Nanobody design against a YbaB/EbfC DNA-binding family protein from Tomitella

Target sequence: MADQGMTVESGDGMAAAVESAWTQVERLRGCAEQMRAAVGTGSSADGSVEAEVDGLGMPAALRLHEEVRALRGPELGARVVEAFAAASHDLARRHRAVQVELGLA

Starting nanobody (residues numbered sequentially along each chain): EVKLVESGGGLVQPGGSLRLSCAASGSSLRLPIMGWYRQTPGKQRDLVADISLGGRTYYGDSVKGRFTISRDNTKNTVYLQMNSLKPEDTAVYYCYGLSVGGTDYWGQGTQVTVSS

Co-folded model of the target and the binder:
Amino acid sequence: MADQGMTVESGDGMAAAVESAWTQVERLRGCAEQMRAAVGTGSSADGSVEAEVDGLGMPAALRLHEEVRALRGPELGARVVEAFAAASHDLARRHRAVQVELGLA
Amino acid sequence: EVKLVESGGGLVQPGGSLRLSCAASGSSLRLPIMGWYRQTPGKQRDLVADISLGGRTYYGDSVKGRFTISRDNTKNTVYLQMNSLKPEDTAVYYCYGLSVGGTDYWGQGTQVTVSS
């Protein structure tokens, strides 16, 4: 039952702890800002539909190319889902890159 | 600037294995994400797998359980071990890197052909 307490030293120790905590808060805020500014892009496997999502993952753009005229409604719907899924995966990848940088510091 | 150099592609029979390698070179080698995409004629590039500096991996559904991505951070090299290869795996495989600043880097591509 080895345990023991951590004591917070007054004076210089407290000031250093507060400074370190504030620096970490600023790094986290910068990470969140970068993640919110990122854009994920993707397309359907056949390239007929392109999509974008914003940094919060919300649909931001959808582009339909001429080839979609040959698709039936359910097929077009599937291509739209593929495109947004690809865009979401791209966003997640970009978010992971930002988070890895935070963990490397 | 970062350059990605692939090797290891080729022709193999169904059920066979190949190992792809991609070395990153340049003055700054912090690539938080490295990975592999593939492209078949008439289709867009598909993510095959990626791996972070910390070792977290992500795989495309069609390759889970057959392909393994790994990296050697001291050599700035990413590997793709491809087992149980199928004709559907035939594609040009591209090494991929994502920098700290969000820049995408691509290799020139290496052909993998799975045919009897």

All structures and binding outcomes here are computed predictions, and none has been measured.

1. After L53S in the binder's CDR2, the predicted affinity for the target is higher than that of the starting design. L53 packs against target V100, whereas the smaller, polar serine only grazes it. No new contact appears, so the contacts do not explain the gain. L53S is carried forward, and this variant becomes the reference, the best design so far.

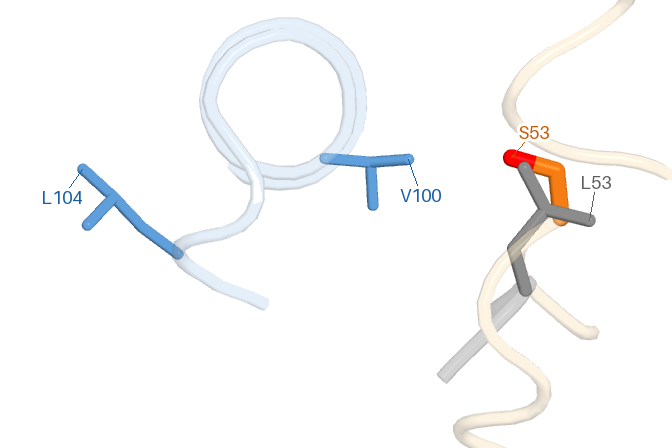
Binder mutation L53S beside target V100 and L104, with the old side chain in gray, the new one in orange and target residues in blue. In every panel, a dashed line is a polar contact in that particular model; the text counts only contacts that most of the models share.

2. After L29S+V100A, the binder is predicted to hold the target more tightly than the reference does. Binder position 29, in CDR1, makes no lasting contact as either residue. In CDR3, alanine packs against target E101 as valine does. Binder R30 loses its salt bridge to E101, and binder R56 comes near the like-charged target R96, neither of which should help. The gain cannot be assigned to either mutation, and both enter the reference.

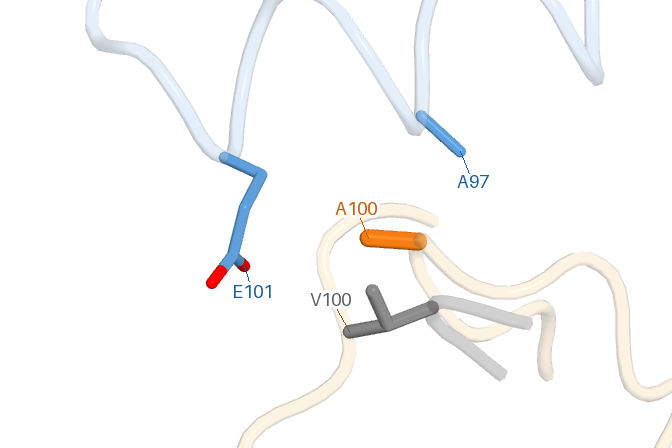
Binder mutation V100A with target A97 and E101.

3. The A100I variant, set against the reference, is a weaker predicted binder. Isoleucine still packs against target E101, and the unfavorable approach of binder R56 to target R96 disappears, so the contacts offer no clear cause. Since the preceding gain includes a change from valine to alanine here, this CDR3 position may suit a small side chain better than a branched one. A100 stays.

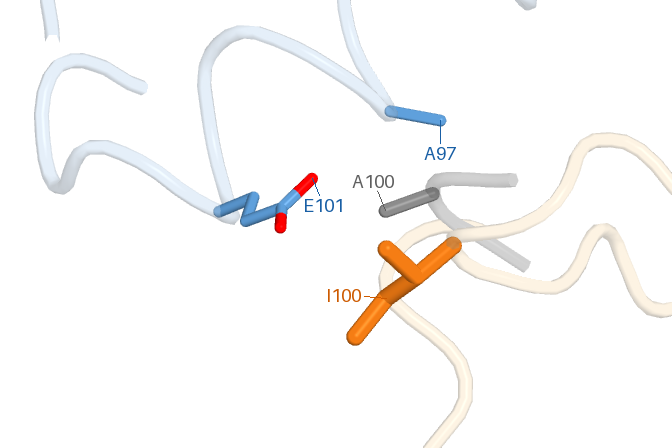
Binder mutation A100I with target A97 and E101.

4. S52A+G54N+R56S+S99T may make the binder more potent than the reference, according to the prediction. In CDR2, R56S removes a positive charge that lies against target R96, leaving a serine in light contact. N54 forms a hydrogen bond to the backbone of target A105, which glycine only brushes. A52 stays at the margin of target R96 and V100 but no longer reaches A105, and T99 in CDR3 grazes target A97 as serine does. Charge relief and the new hydrogen bond are plausible causes, though neither is isolated. All four mutations join the reference.

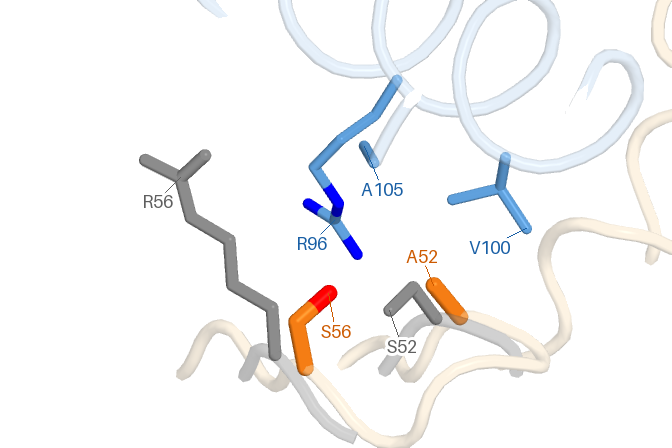
Binder mutations S52A and R56S with target R96, V100 and A105.

5. For G101M+G102V, the predicted binding verdict is strongly unfavorable. Binder M101 has no more than the glycine's faint contact with target Q34. Binder V102 keeps the backbone hydrogen bond to target R94 and adds packing against it, so lost contacts do not account for the drop. Glycine allows backbone angles that other residues adopt poorly, and the CDR3 turn may need that freedom at one or both positions. The glycines stay.

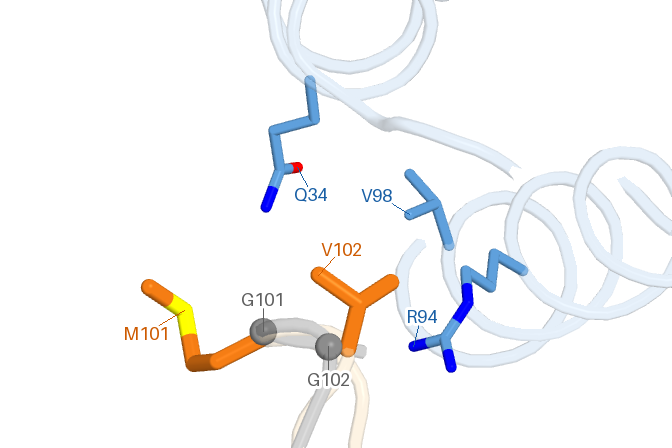
Binder mutations G102V and G101M with target Q34, R94 and V98.

6. With R30K, predicted affinity for the target is maintained. In the reference, this CDR1 arginine only skims target E101, and lysine keeps the positive charge but makes no persistent contact. There seems to be little interaction here to lose. The reference is unchanged.

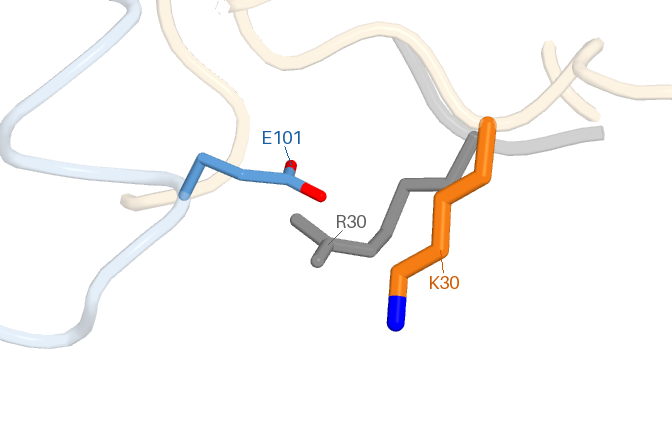
Binder mutation R30K with target E101.

7. After S56G, the predicted affinity is about the same. The CDR2 serine lies at the edge of target R96, and glycine gives up that light contact. The hydroxyl therefore appears to contribute little, which suggests that any benefit of R56S comes from removing arginine rather than adding serine. S56 stays.

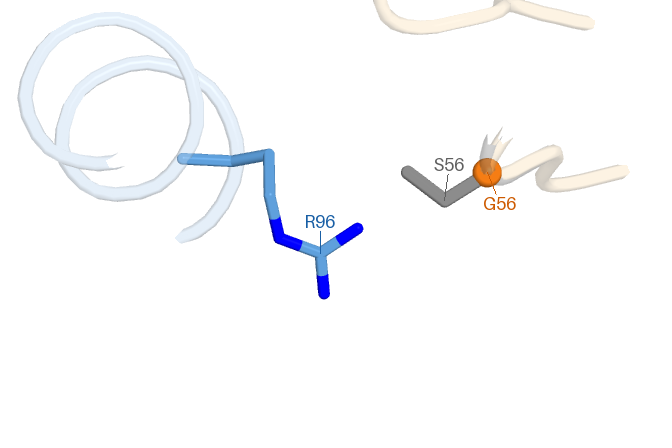
Binder mutation S56G with target R96.

8. After I33W+D50W+A52W+Y58Q, the binder is predicted to hold the target far more loosely than the reference does. The variant has no reliable modelled placement, so its contacts are unknown. In the reference, binder I33 packs against target R93, R96 and A97, and binder D50 forms salt bridges with R93 and R96. Binder A52 and Y58 touch the target only lightly. Three tryptophans probably crowd this face of the target helix while removing the acid that pairs with its arginines, but their separate effects are unknown. None of the mutations is kept.

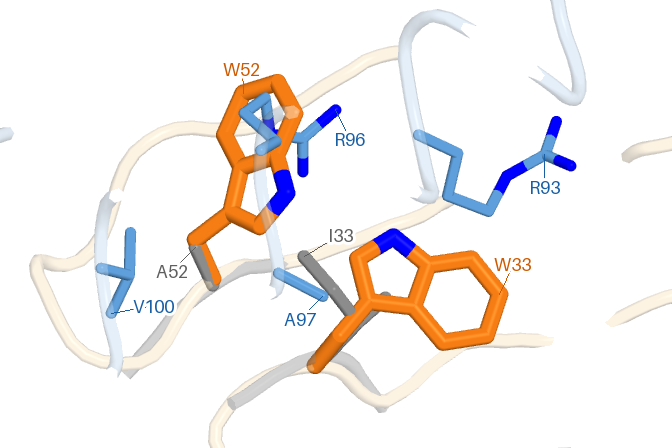
Binder mutations I33W and A52W with target R93, R96, A97 and V100, the variant overlaid on the reference pose.

9. The T99Y variant is a weaker predicted binder than the reference. Like threonine, tyrosine makes only glancing contact with target A97, so the ring adds no useful packing. Next to it, binder A100 loses the backbone hydrogen bond to target Q34 that it makes in the reference. The larger residue may be shifting CDR3. T99 stays.

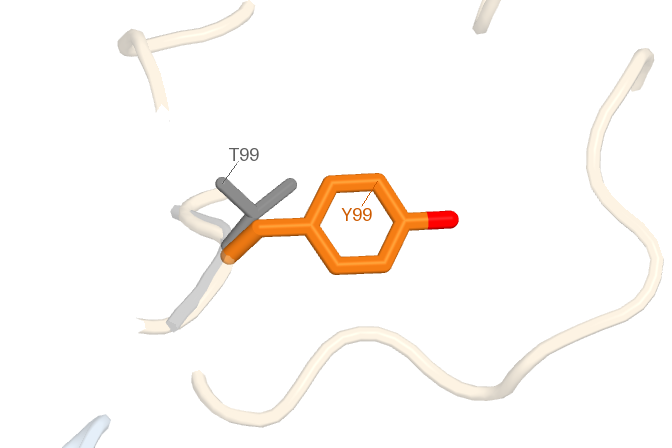
Binder mutation T99Y, with no target residue close enough to be drawn.

10. P32F+I33Q may leave the binder far less potent than the reference, the prediction indicates. The model cannot place this variant on the target with confidence. In the reference, both CDR1 residues pack against target A97, and I33 also lies against target R93 and R96. An alanine leaves room for compact nonpolar partners to sit close to the helix, and a large ring beside a polar amide probably fits that surface poorly. The two effects cannot be separated, and both mutations are dropped.

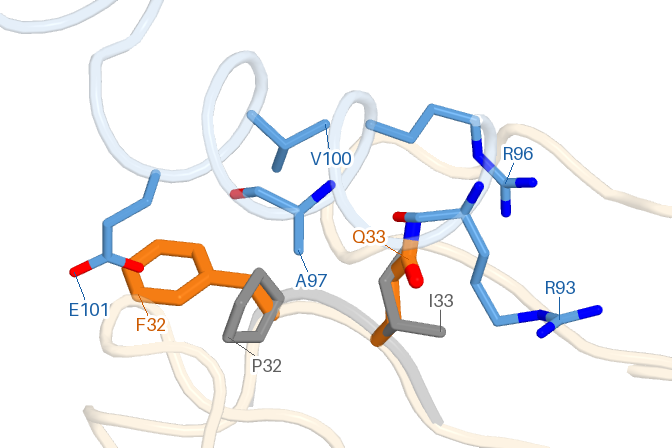
Binder mutations I33Q and P32F with target R93, R96, A97, V100 and E101, the variant overlaid on the reference pose.

11. For L98V+A100D, the predicted binding verdict is unfavorable. In CDR3, L98 packs against target R93, R94 and A97, which the shorter valine scarcely reaches. Binder D100 keeps the backbone hydrogen bond to target Q34 and packs against target V98 and E101, but puts its negative charge beside that of E101. Binder P32 also gains packing on E101. Lost leucine packing, charge repulsion or both could outweigh the additions. The reference stands.

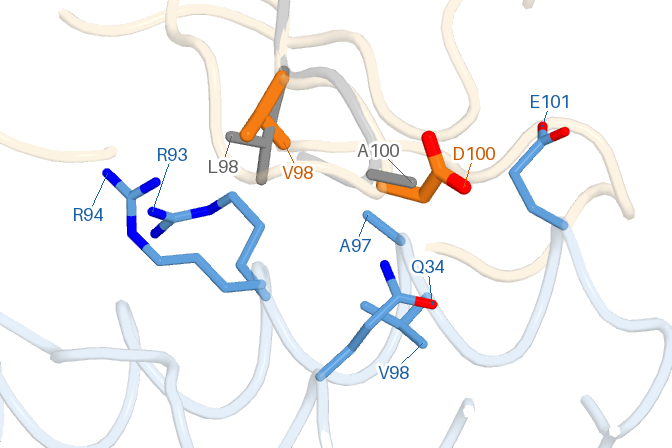
Binder mutations A100D and L98V with target Q34, R93, R94, A97, V98 and E101.

12. With S53E+Y96F, predicted affinity is greatly worsened. Binder E53 remains marginal to target V100, and binder F96 still packs against target R93 without the tyrosine hydroxyl. The larger changes lie elsewhere: binder I33 loses its packing on R93, and binder D50 loses its salt bridge to it. Binder R30 gains packing and a hydrogen bond to the backbone of target E101, evidently without compensating. The hydroxyl may help organize the site around R93, though the added acid could also be responsible. Neither mutation is kept.

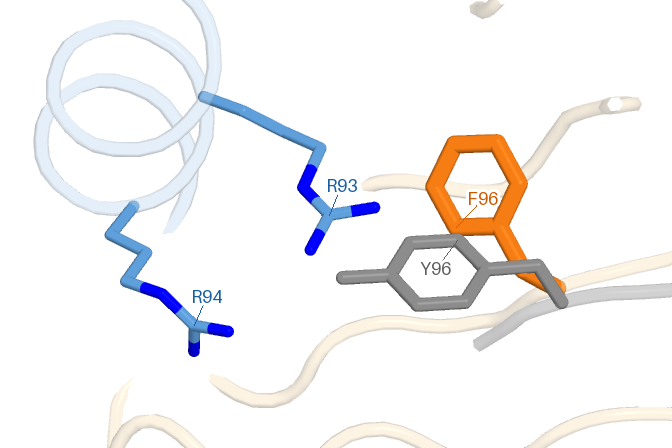
Binder mutation Y96F with target R93 and R94.

13. After L98D, the predicted affinity is much lower. The aspartate forms a salt bridge with target R93, but gives up the leucine's packing across R93, R94 and A97. Binder D50 loses its own bridge to R93, and the backbone hydrogen bonds from binder A100 to target Q34 and binder G102 to target R94 disappear. New packing of binder L47 and Y58 on target H89, and of binder A100 on target V98, suggests a shifted pose. Arginine has a hydrocarbon stem as well as a charged tip, and this position appears to need a nonpolar partner for those stems. L98 stays.

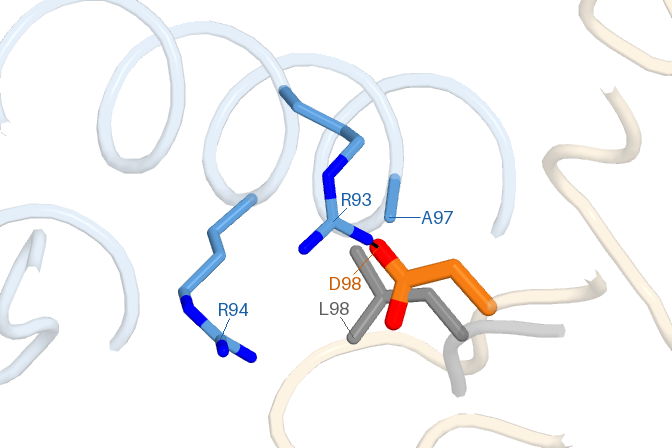
Binder mutation L98D with target R93, R94 and A97.

14. After P32L, the binder is predicted to grip the target much more loosely than the reference does. Leucine keeps the packing on target A97 and extends it to target E101, while binder A100 loses its backbone hydrogen bond to target Q34. The extra packing brings no net benefit. Proline's compact ring and restricted backbone may set the shape of CDR1 and leave room for CDR3, which would also fit the result for P32F+I33Q. P32 stays.

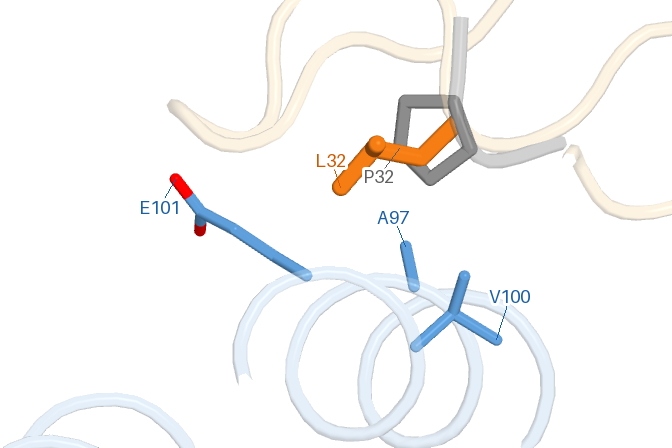
Binder mutation P32L with target A97, V100 and E101.

15. The R30Y variant is predicted to be about equivalent to the reference as a binder. Arginine brushes target E101, and tyrosine brushes both target V100 and E101. With lysine and an uncharged ring both tolerated, this CDR1 position appears peripheral and does not seem to need a positive charge. R30 stays.

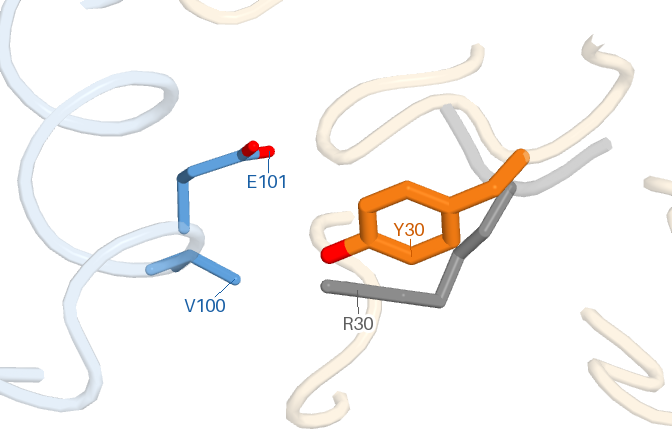
Binder mutation R30Y with target V100 and E101.

16. P32N+I51M+Y58H+L98I may render the binder far less potent than the reference, as modelled. Binder N32 hydrogen-bonds to target E101 and the backbone of A97, and packs on A97 and V100. In CDR2, H58 gains packing and a hydrogen bond with target R96, while M51 remains marginal to it. Binder Y96 gains a hydrogen bond to target R93.

Against these gains, binder I98 keeps packing on target R94 and A97 but loses R93, and binder D50 loses its salt bridge to R93. Framework residue Q44 also loses its backbone hydrogen bond with target A45 and its packing on target G47. The new polar contacts seem to come at the cost of more valuable ones, although no single mutation can be blamed. All four are dropped.

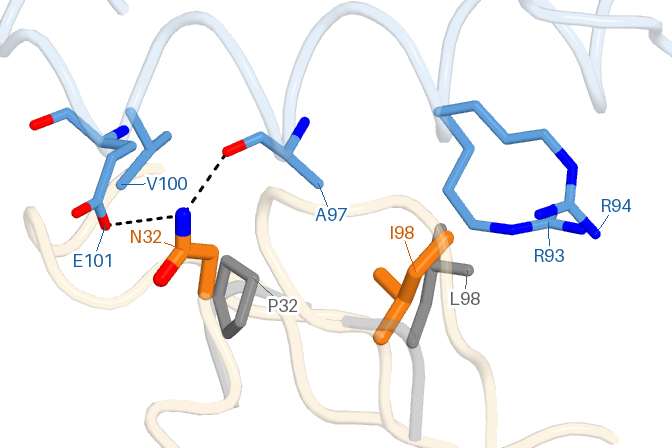
Binder mutations P32N and L98I with target R93, R94, A97, V100 and E101.

17. For S56T, the predicted binding verdict is neutral. With its extra methyl group, threonine packs against target R96 where serine only grazes it, and binder A52 packs there too. Binder D50 loses its salt bridge to R96 but keeps the one to target R93. The gains and the loss may roughly cancel. S56 stays.

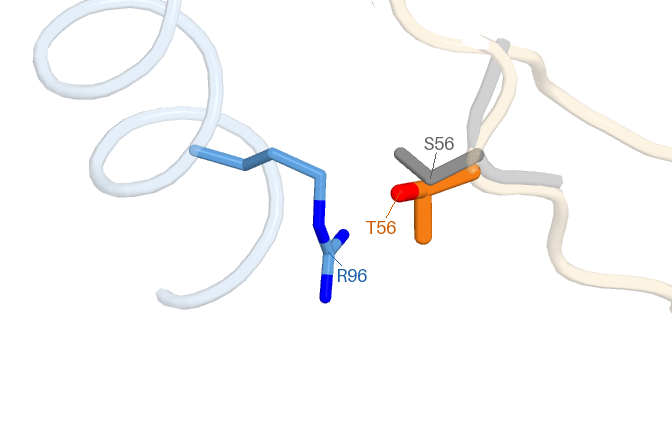
Binder mutation S56T with target R96.

18. With S53L, predicted affinity is maintained. This restores the starting leucine and its packing against target V100, which serine only skims. The advantage of serine in the first variant does not recur now that neighboring CDR2 residues have changed. It may depend on that context, and packing on V100 appears optional. S53 stays.

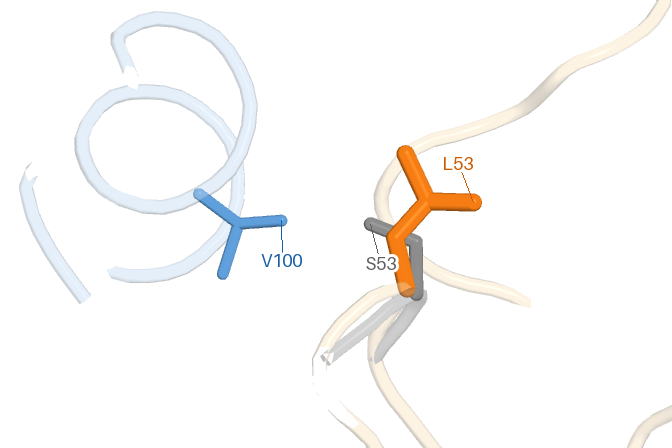
Binder mutation S53L with target V100.

19. After S53L+S56D+Y58I+G101F, the predicted affinity is lower. Binder L53 packs on target V100, a change that is neutral alone. Binder D56 forms no salt bridge with target R96 despite its opposite charge, and binder I58 packs on R96 where tyrosine only brushes it and H89. Binder F101 stays marginal to target Q34. Meanwhile, target R93 loses both the packing of binder I33 and the salt bridge from binder D50. That disruption is a likely cause, but it cannot be traced to one mutation. The reference stands.

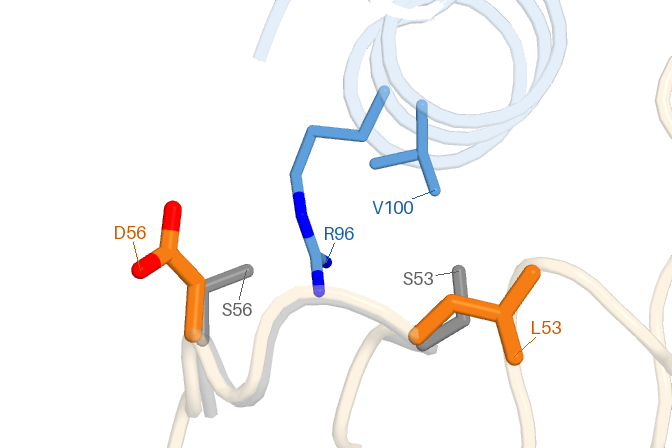
Binder mutations S53L and S56D with target R96 and V100.

The best design overall is variant 4, which carries L29S+S52A+L53S+G54N+R56S+S99T+V100A. It is predicted to bind far better than the starting nanobody, and its interface is modelled with confidence.

Final sequence: EVKLVESGGGLVQPGGSLRLSCAASGSSSRLPIMGWYRQTPGKQRDLVADIASNGSTYYGDSVKGRFTISRDNTKNTVYLQMNSLKPEDTAVYYCYGLTAGGTDYWGQGTQVTVSS

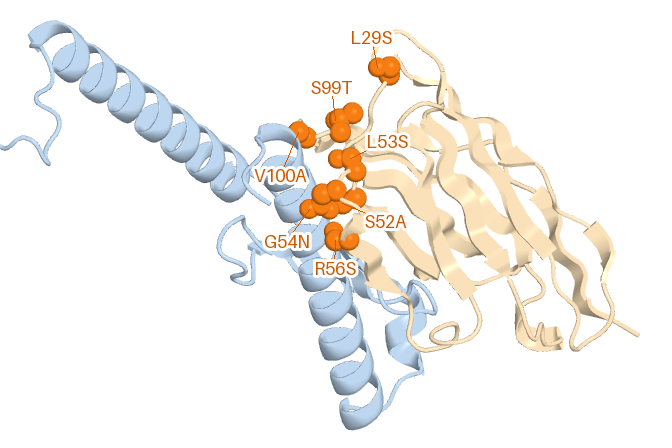
The whole final complex, with the target in pale blue, the binder in pale orange and side chains that differ from the start as orange spheres.

The predictions favor a binder that fits closely against the target helix carrying R93, R94, R96 and A97, with compact nonpolar residues on the arginine stems and alanine, and acids at the charged tips. Binder P32, I33 and L98 supply the packing, and P32 and L98 each fare much worse when replaced alone. Binder D50 pairs with target R93 and R96, and binder D104 with target R94. R93 appears central: it also takes a hydrogen bond from binder Y37 and packing from binder Y96, and every variant modelled without its bridge to D50 has lower predicted affinity.

Around this core, the favored design has hydrogen bonds from binder N54 to the backbone of target A105, and from the backbones of binder Q44, A100 and G102 to target A45, Q34 and R94, respectively. The roles of Y37, Q44 and D104 rest on the modelled structure alone, since none is mutated. The predictions favor small residues at binder positions 99 and 100, keeping the glycines at 101 and 102, and a small neutral residue at 56. Positions 30 and 53 allow some variety.

They disfavor an acid at binder position 98 and added bulk at 32, 99 or 100. With less certainty, because the evidence comes from combined mutations, they also disfavor tryptophans crowded against the helix and like charges facing target R96 or E101. Added contacts bring no predicted gain in these variants when the arrangement around target R93 is disturbed.